Researcher: The target is shikimate kinase from Entotheonella: MNVILTGMRGTGKSSIGSALAARLAFRFVDTDEVIETLAGQRIADIVAEQGWAHFRELERQAVIQCAAADRQVIAVGGGTLMDEGNTAYLKAQGVVVLLVCELSILQRRISGEGNRPSLTGQGSAVAELAHVWETRRERYYAVADITVDVSEETEDFMQDTVRKATQVEGLLQQYGKDIISK

The starting design is a 70-residue minibinder: PTQAKLELLAKIAVQLYDEKKAEVPDYPYLKEIEDAADKFVANKTLENAEEFADLVSGYDEVDVFESVLR

How does it sit?

Modeller: Every structure and outcome here is a computed prediction, with no assay behind it. The binder's first helix lies along target A44, V47, A48 and W52. Its loops meet the target around E128, and its acidic fourth helix faces target R9, K13, R56 and R116.

Researcher: Does K20F help or hurt?

Modeller: It helps predicted binding greatly and becomes the working design. The first-helix lysine formed a salt bridge with target E128; phenylalanine packs against E128 and V132. Covering this partly nonpolar surface seems worth more than the charge pair.

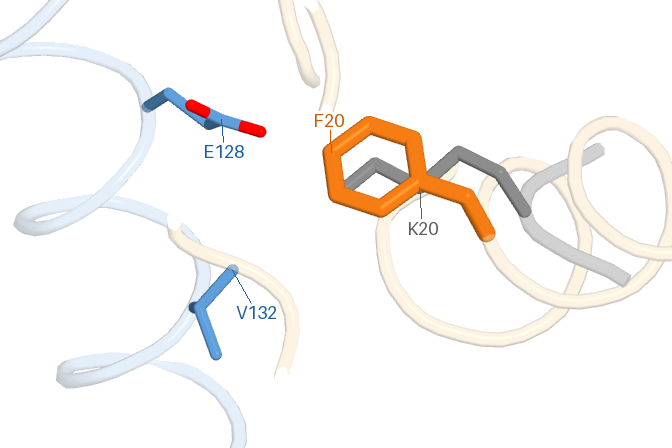
K20F beside target E128 and V132, with the old side chain gray, the new one orange and target residues blue. In every panel, a dashed line is a polar contact in that particular model; some don't hold up in repeat predictions, and the text doesn't count them.

Researcher: Assess whether I12V+V56L damages binding.

Modeller: It doesn't; predicted binding improves, and both replacements carry forward. In the first helix, the smaller valine keeps target A44 and A48 but loses V47. Third-helix position 56 only grazes target E128 either way. These contacts don't explain the gain, and neither replacement can take sole credit.

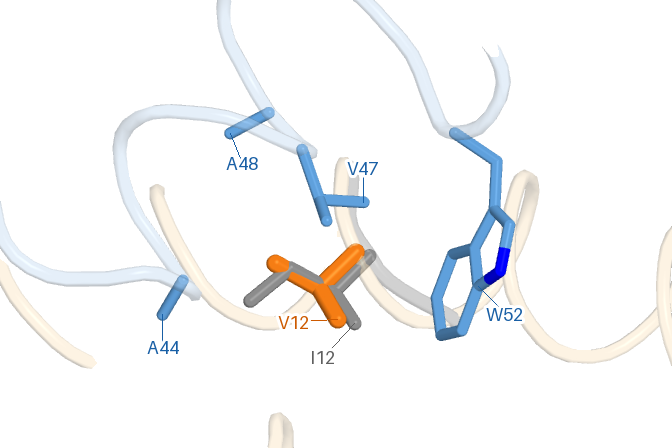
I12V with target A44, V47, A48 and W52.

Researcher: Does R70D compromise recognition of the target?

Modeller: No, predicted recognition is about the same, so R70 stays. Neither residue makes lasting target contact from the binder's tail, which may be why reversing the charge matters little.

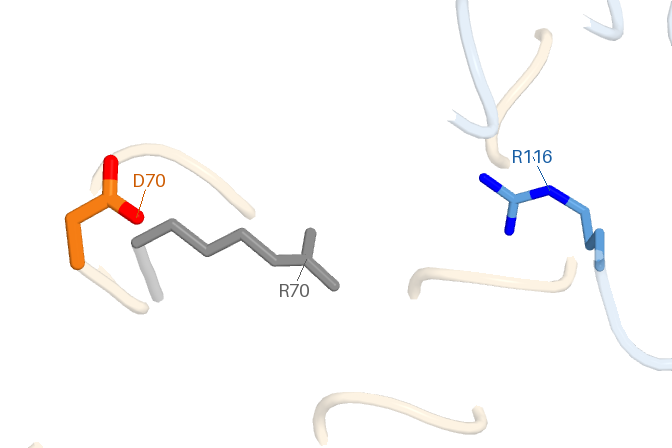
R70D with target R116.

Researcher: True or false: Y29H would outperform the working design.

Modeller: False, they roughly tie in the predictions, and Y29 stays. The loop tyrosine rests against target Q122 and S124, whereas histidine just brushes S124. That packing may be dispensable, or offset by new backbone hydrogen bonds from binder L56 and S57 to target E128.

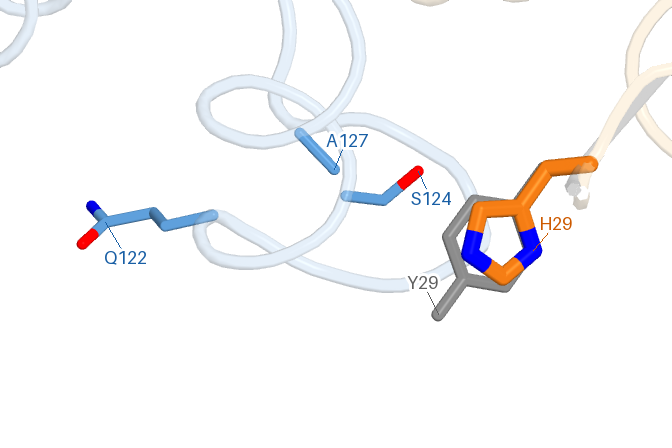
Y29H with target Q122, S124 and A127.

Researcher: Should E19P be considered a downgrade?

Modeller: Yes, a predicted downgrade. Both residues pack against target W52, but proline lacks the backbone hydrogen a helix needs. It may distort the first helix, consistent with binder L8 losing target A48.

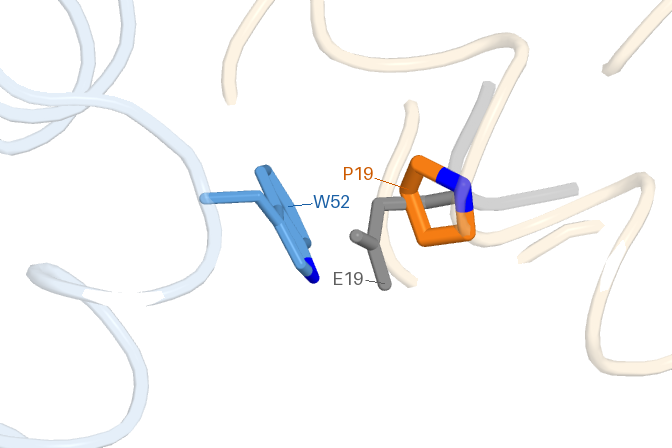
E19P with target W52.

Researcher: Does L8W+D60A help or hurt?

Modeller: It hurts predicted binding badly, and no reliable pose emerges. First-helix L8 lay against target A44, D45 and A48. Fourth-helix D60 paired with target K13, touched R9 and hydrogen-bonded to G78's backbone. Alanine cannot supply those polar bonds, and tryptophan may be too bulky, but their effects can't be separated.

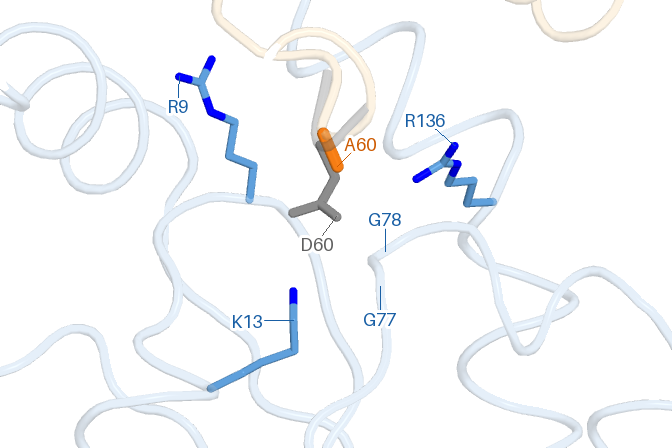
D60A with target R9, K13, G77, G78 and R136.

Researcher: Assess whether G58Q damages binding.

Modeller: It does; predicted binding suffers heavily. The loop glycine's backbone hydrogen-bonds to target E128. Glutamine packs against E128, L129 and V132 but loses that bond, and binder F20 loses E128 too. A side chain here probably prevents the loop's close approach.

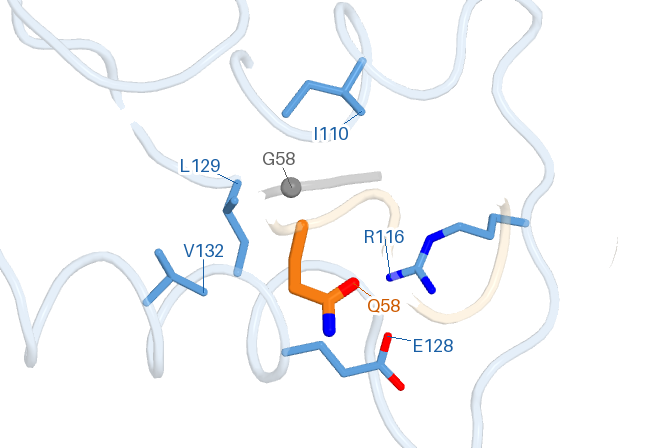
G58Q with target I110, R116, E128, L129 and V132.

Researcher: Does D54S+S67A compromise recognition?

Modeller: Yes, predicted recognition is compromised. Third-helix D54 formed a salt bridge with target R116, while fourth-helix S67 only skimmed R42. Neither new residue holds a contact. The lost charge pair is the likelier cause, though it isn't isolated.

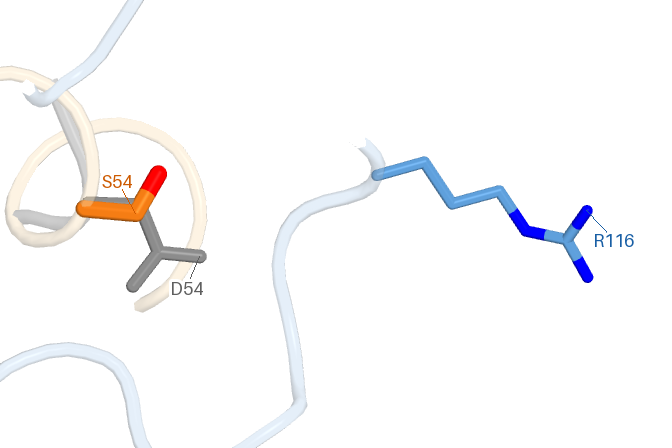
D54S with target R116.

Researcher: True or false: F20M+E61D would outperform the working design.

Modeller: False, it is predicted to fall far behind. Methionine loses the ring's packing on target E128. In the fourth helix, the shorter aspartate keeps target W52 and the R56 salt bridge but no longer reaches R136. Either loss could matter.

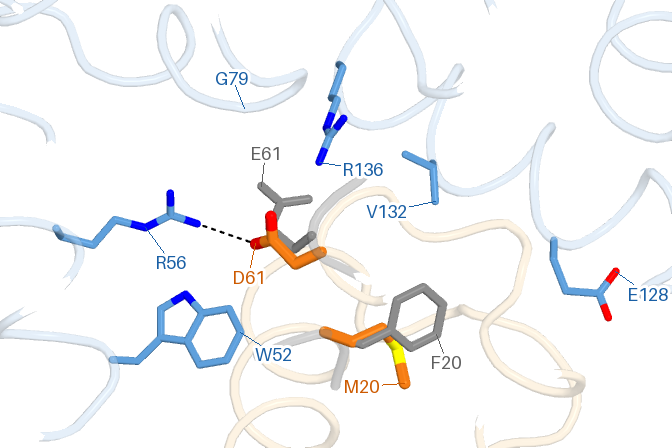
E61D and F20M with target W52, R56, G79, E128, V132 and R136.

Researcher: Is K5E+S57A a downgrade?

Modeller: No, a predicted upgrade, and it becomes the working design. First-helix K5 had no stable contact, whereas glutamate forms a salt bridge with target R42. Loop residue 57 keeps its backbone hydrogen bond to target R9 and adds another to E128. Charge matching and a better-seated loop could both contribute.

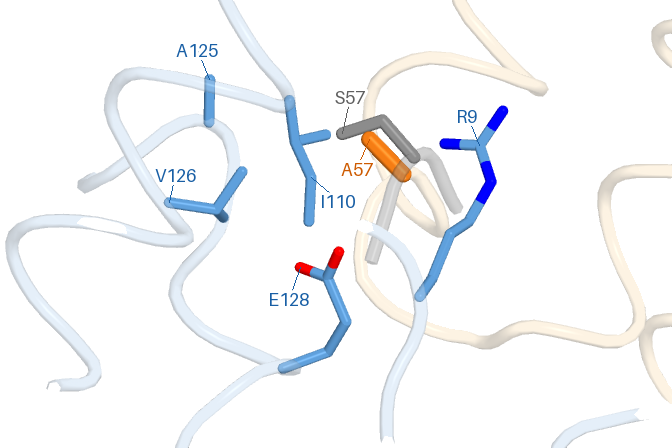
S57A with target R9, I110, A125, V126 and E128.

Researcher: Does E61H help or hurt?

Modeller: It hurts, by prediction. Histidine still packs on target W52, but a hydrogen bond to R56 replaces glutamate's salt bridges to R56 and R136. A mostly neutral ring probably suits these arginines less well.

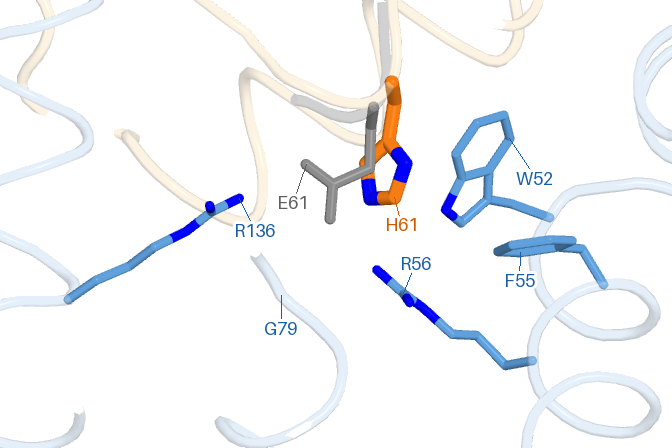
E61H with target W52, F55, R56, G79 and R136.

Researcher: Assess whether E66D damages binding.

Modeller: It doesn't; predicted binding is stable, and E66 stays. Either acid forms a salt bridge from the fourth helix to target R9, so length seems unimportant here.

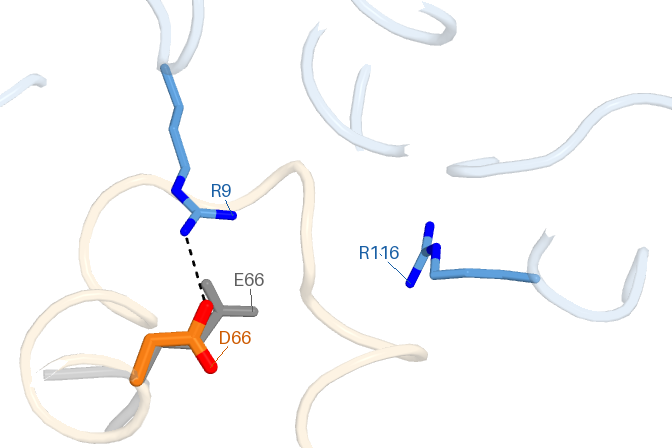
E66D with target R9 and R116.

Researcher: Does Y27E+A57S compromise recognition?

Modeller: Yes, predicted recognition suffers. The loop tyrosine packed against target A127, E128 and H131 and hydrogen-bonded to E128's backbone. Glutamate touches only E128, a like charge. Restoring serine at 57 also drops that position's backbone bond to E128, so both may share the blame.

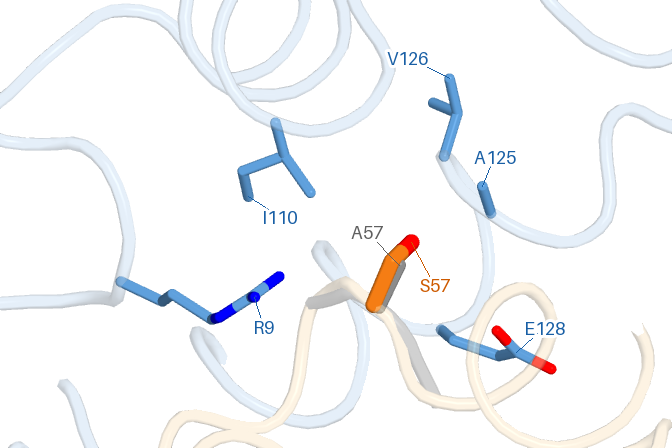
A57S with target R9, I110, A125, V126 and E128.

Researcher: True or false: E51Q would outperform the working design.

Modeller: False, the predictions about tie, so E51 stays. Neither side chain maintains target contact from this third-helix position, so its charge appears to matter little.

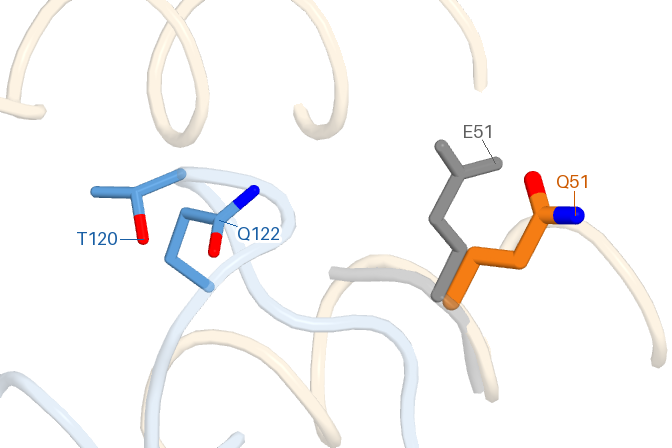
E51Q with target T120 and Q122.

Researcher: Would Y27W+R70D be a downgrade?

Modeller: Yes, a large predicted one. Tryptophan keeps target A127 and H131 but loses the packing and hydrogen bond at E128, and binder F20 also loses E128. Position 70 remains out of contact. Since R70D alone made little difference earlier, the likely cause is the bulkier ring, which lacks tyrosine's hydroxyl.

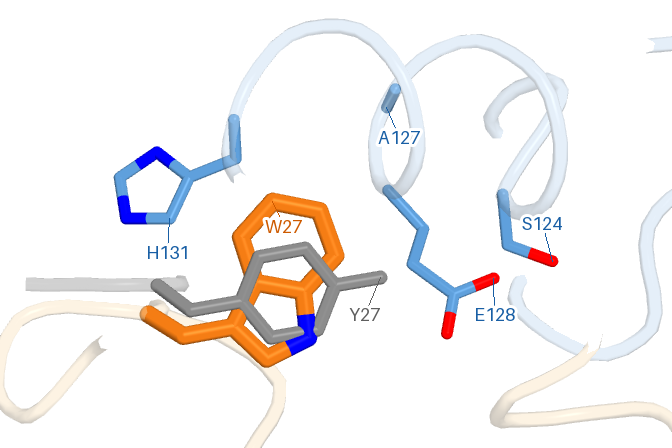
Y27W with target S124, A127, E128 and H131.

Researcher: Does Y59T help or hurt?

Modeller: It hurts considerably in the predictions. The loop tyrosine packed against target V132; threonine merely grazes R9, E128 and V132. Binder Y27 and A57 also lose their hydrogen bonds to E128, suggesting the ring supports the surrounding interface.

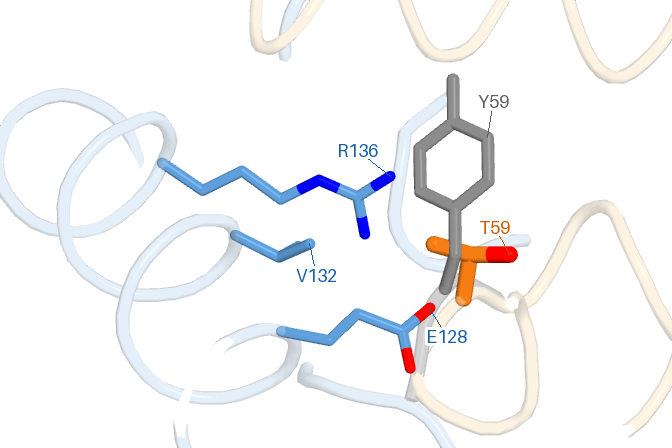
Y59T with target E128, V132 and R136.

Researcher: Assess whether L8R+G58K damages binding.

Modeller: It does; predicted binding suffers severely. Arginine keeps target D45 but loses A44 and brings positive charge near R42, whose salt bridge with binder E5 disappears. Lysine loses glycine's backbone bond to target E128 and makes no lasting contact. That echoes G58Q, though repulsion at position 8 may contribute.

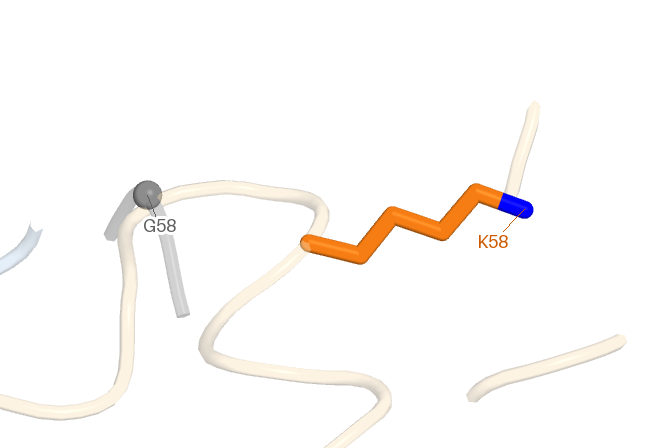
G58K, with the old binder laid onto the new pose and no target residue close enough to draw.

Researcher: Which design is best overall?

Modeller: The one carrying K5E+I12V+K20F+V56L+S57A, predicted to bind far better than the start, with a confidently modelled interface: PTQAELELLAKVAVQLYDEFKAEVPDYPYLKEIEDAADKFVANKTLENAEEFADLLAGYDEVDVFESVLR

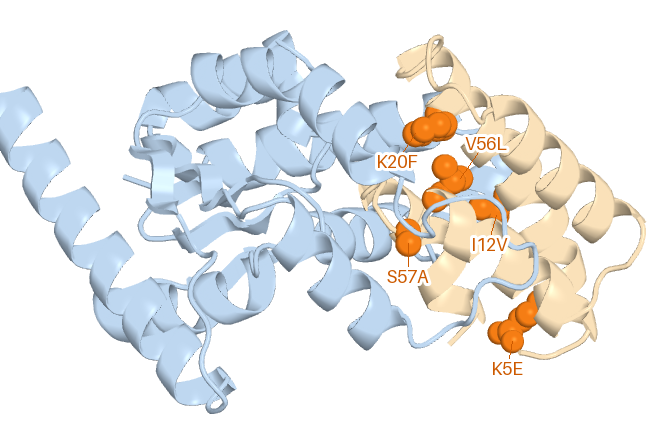
The final complex, with the target pale blue, the binder pale orange and side chains differing from the start as orange spheres.

Researcher: What does this target want from a binder?

Modeller: The predictions favor aromatic packing around target E128, H131 and V132, supplied by binder F20, Y27 and Y59. They also favor a close-fitting loop, with A57 and especially G58 offering backbone hydrogen bonds to target E128.

The basic surface appears to want acids: binder E61 reaching target R56 and R136, and either acid at 66 for R9. Binder E5 near target R42, D54 near R116 and D60 near K13 fit that pattern, as do modest nonpolar residues at 8 and 12 against the A44 patch, though their evidence comes from paired replacements.

Binder positions 29, 51 and 70 tolerate the changes tried. The predictions argue against proline at 19, added bulk at 58, tryptophan at 27, and giving up the ring at 59 or the charge at 61.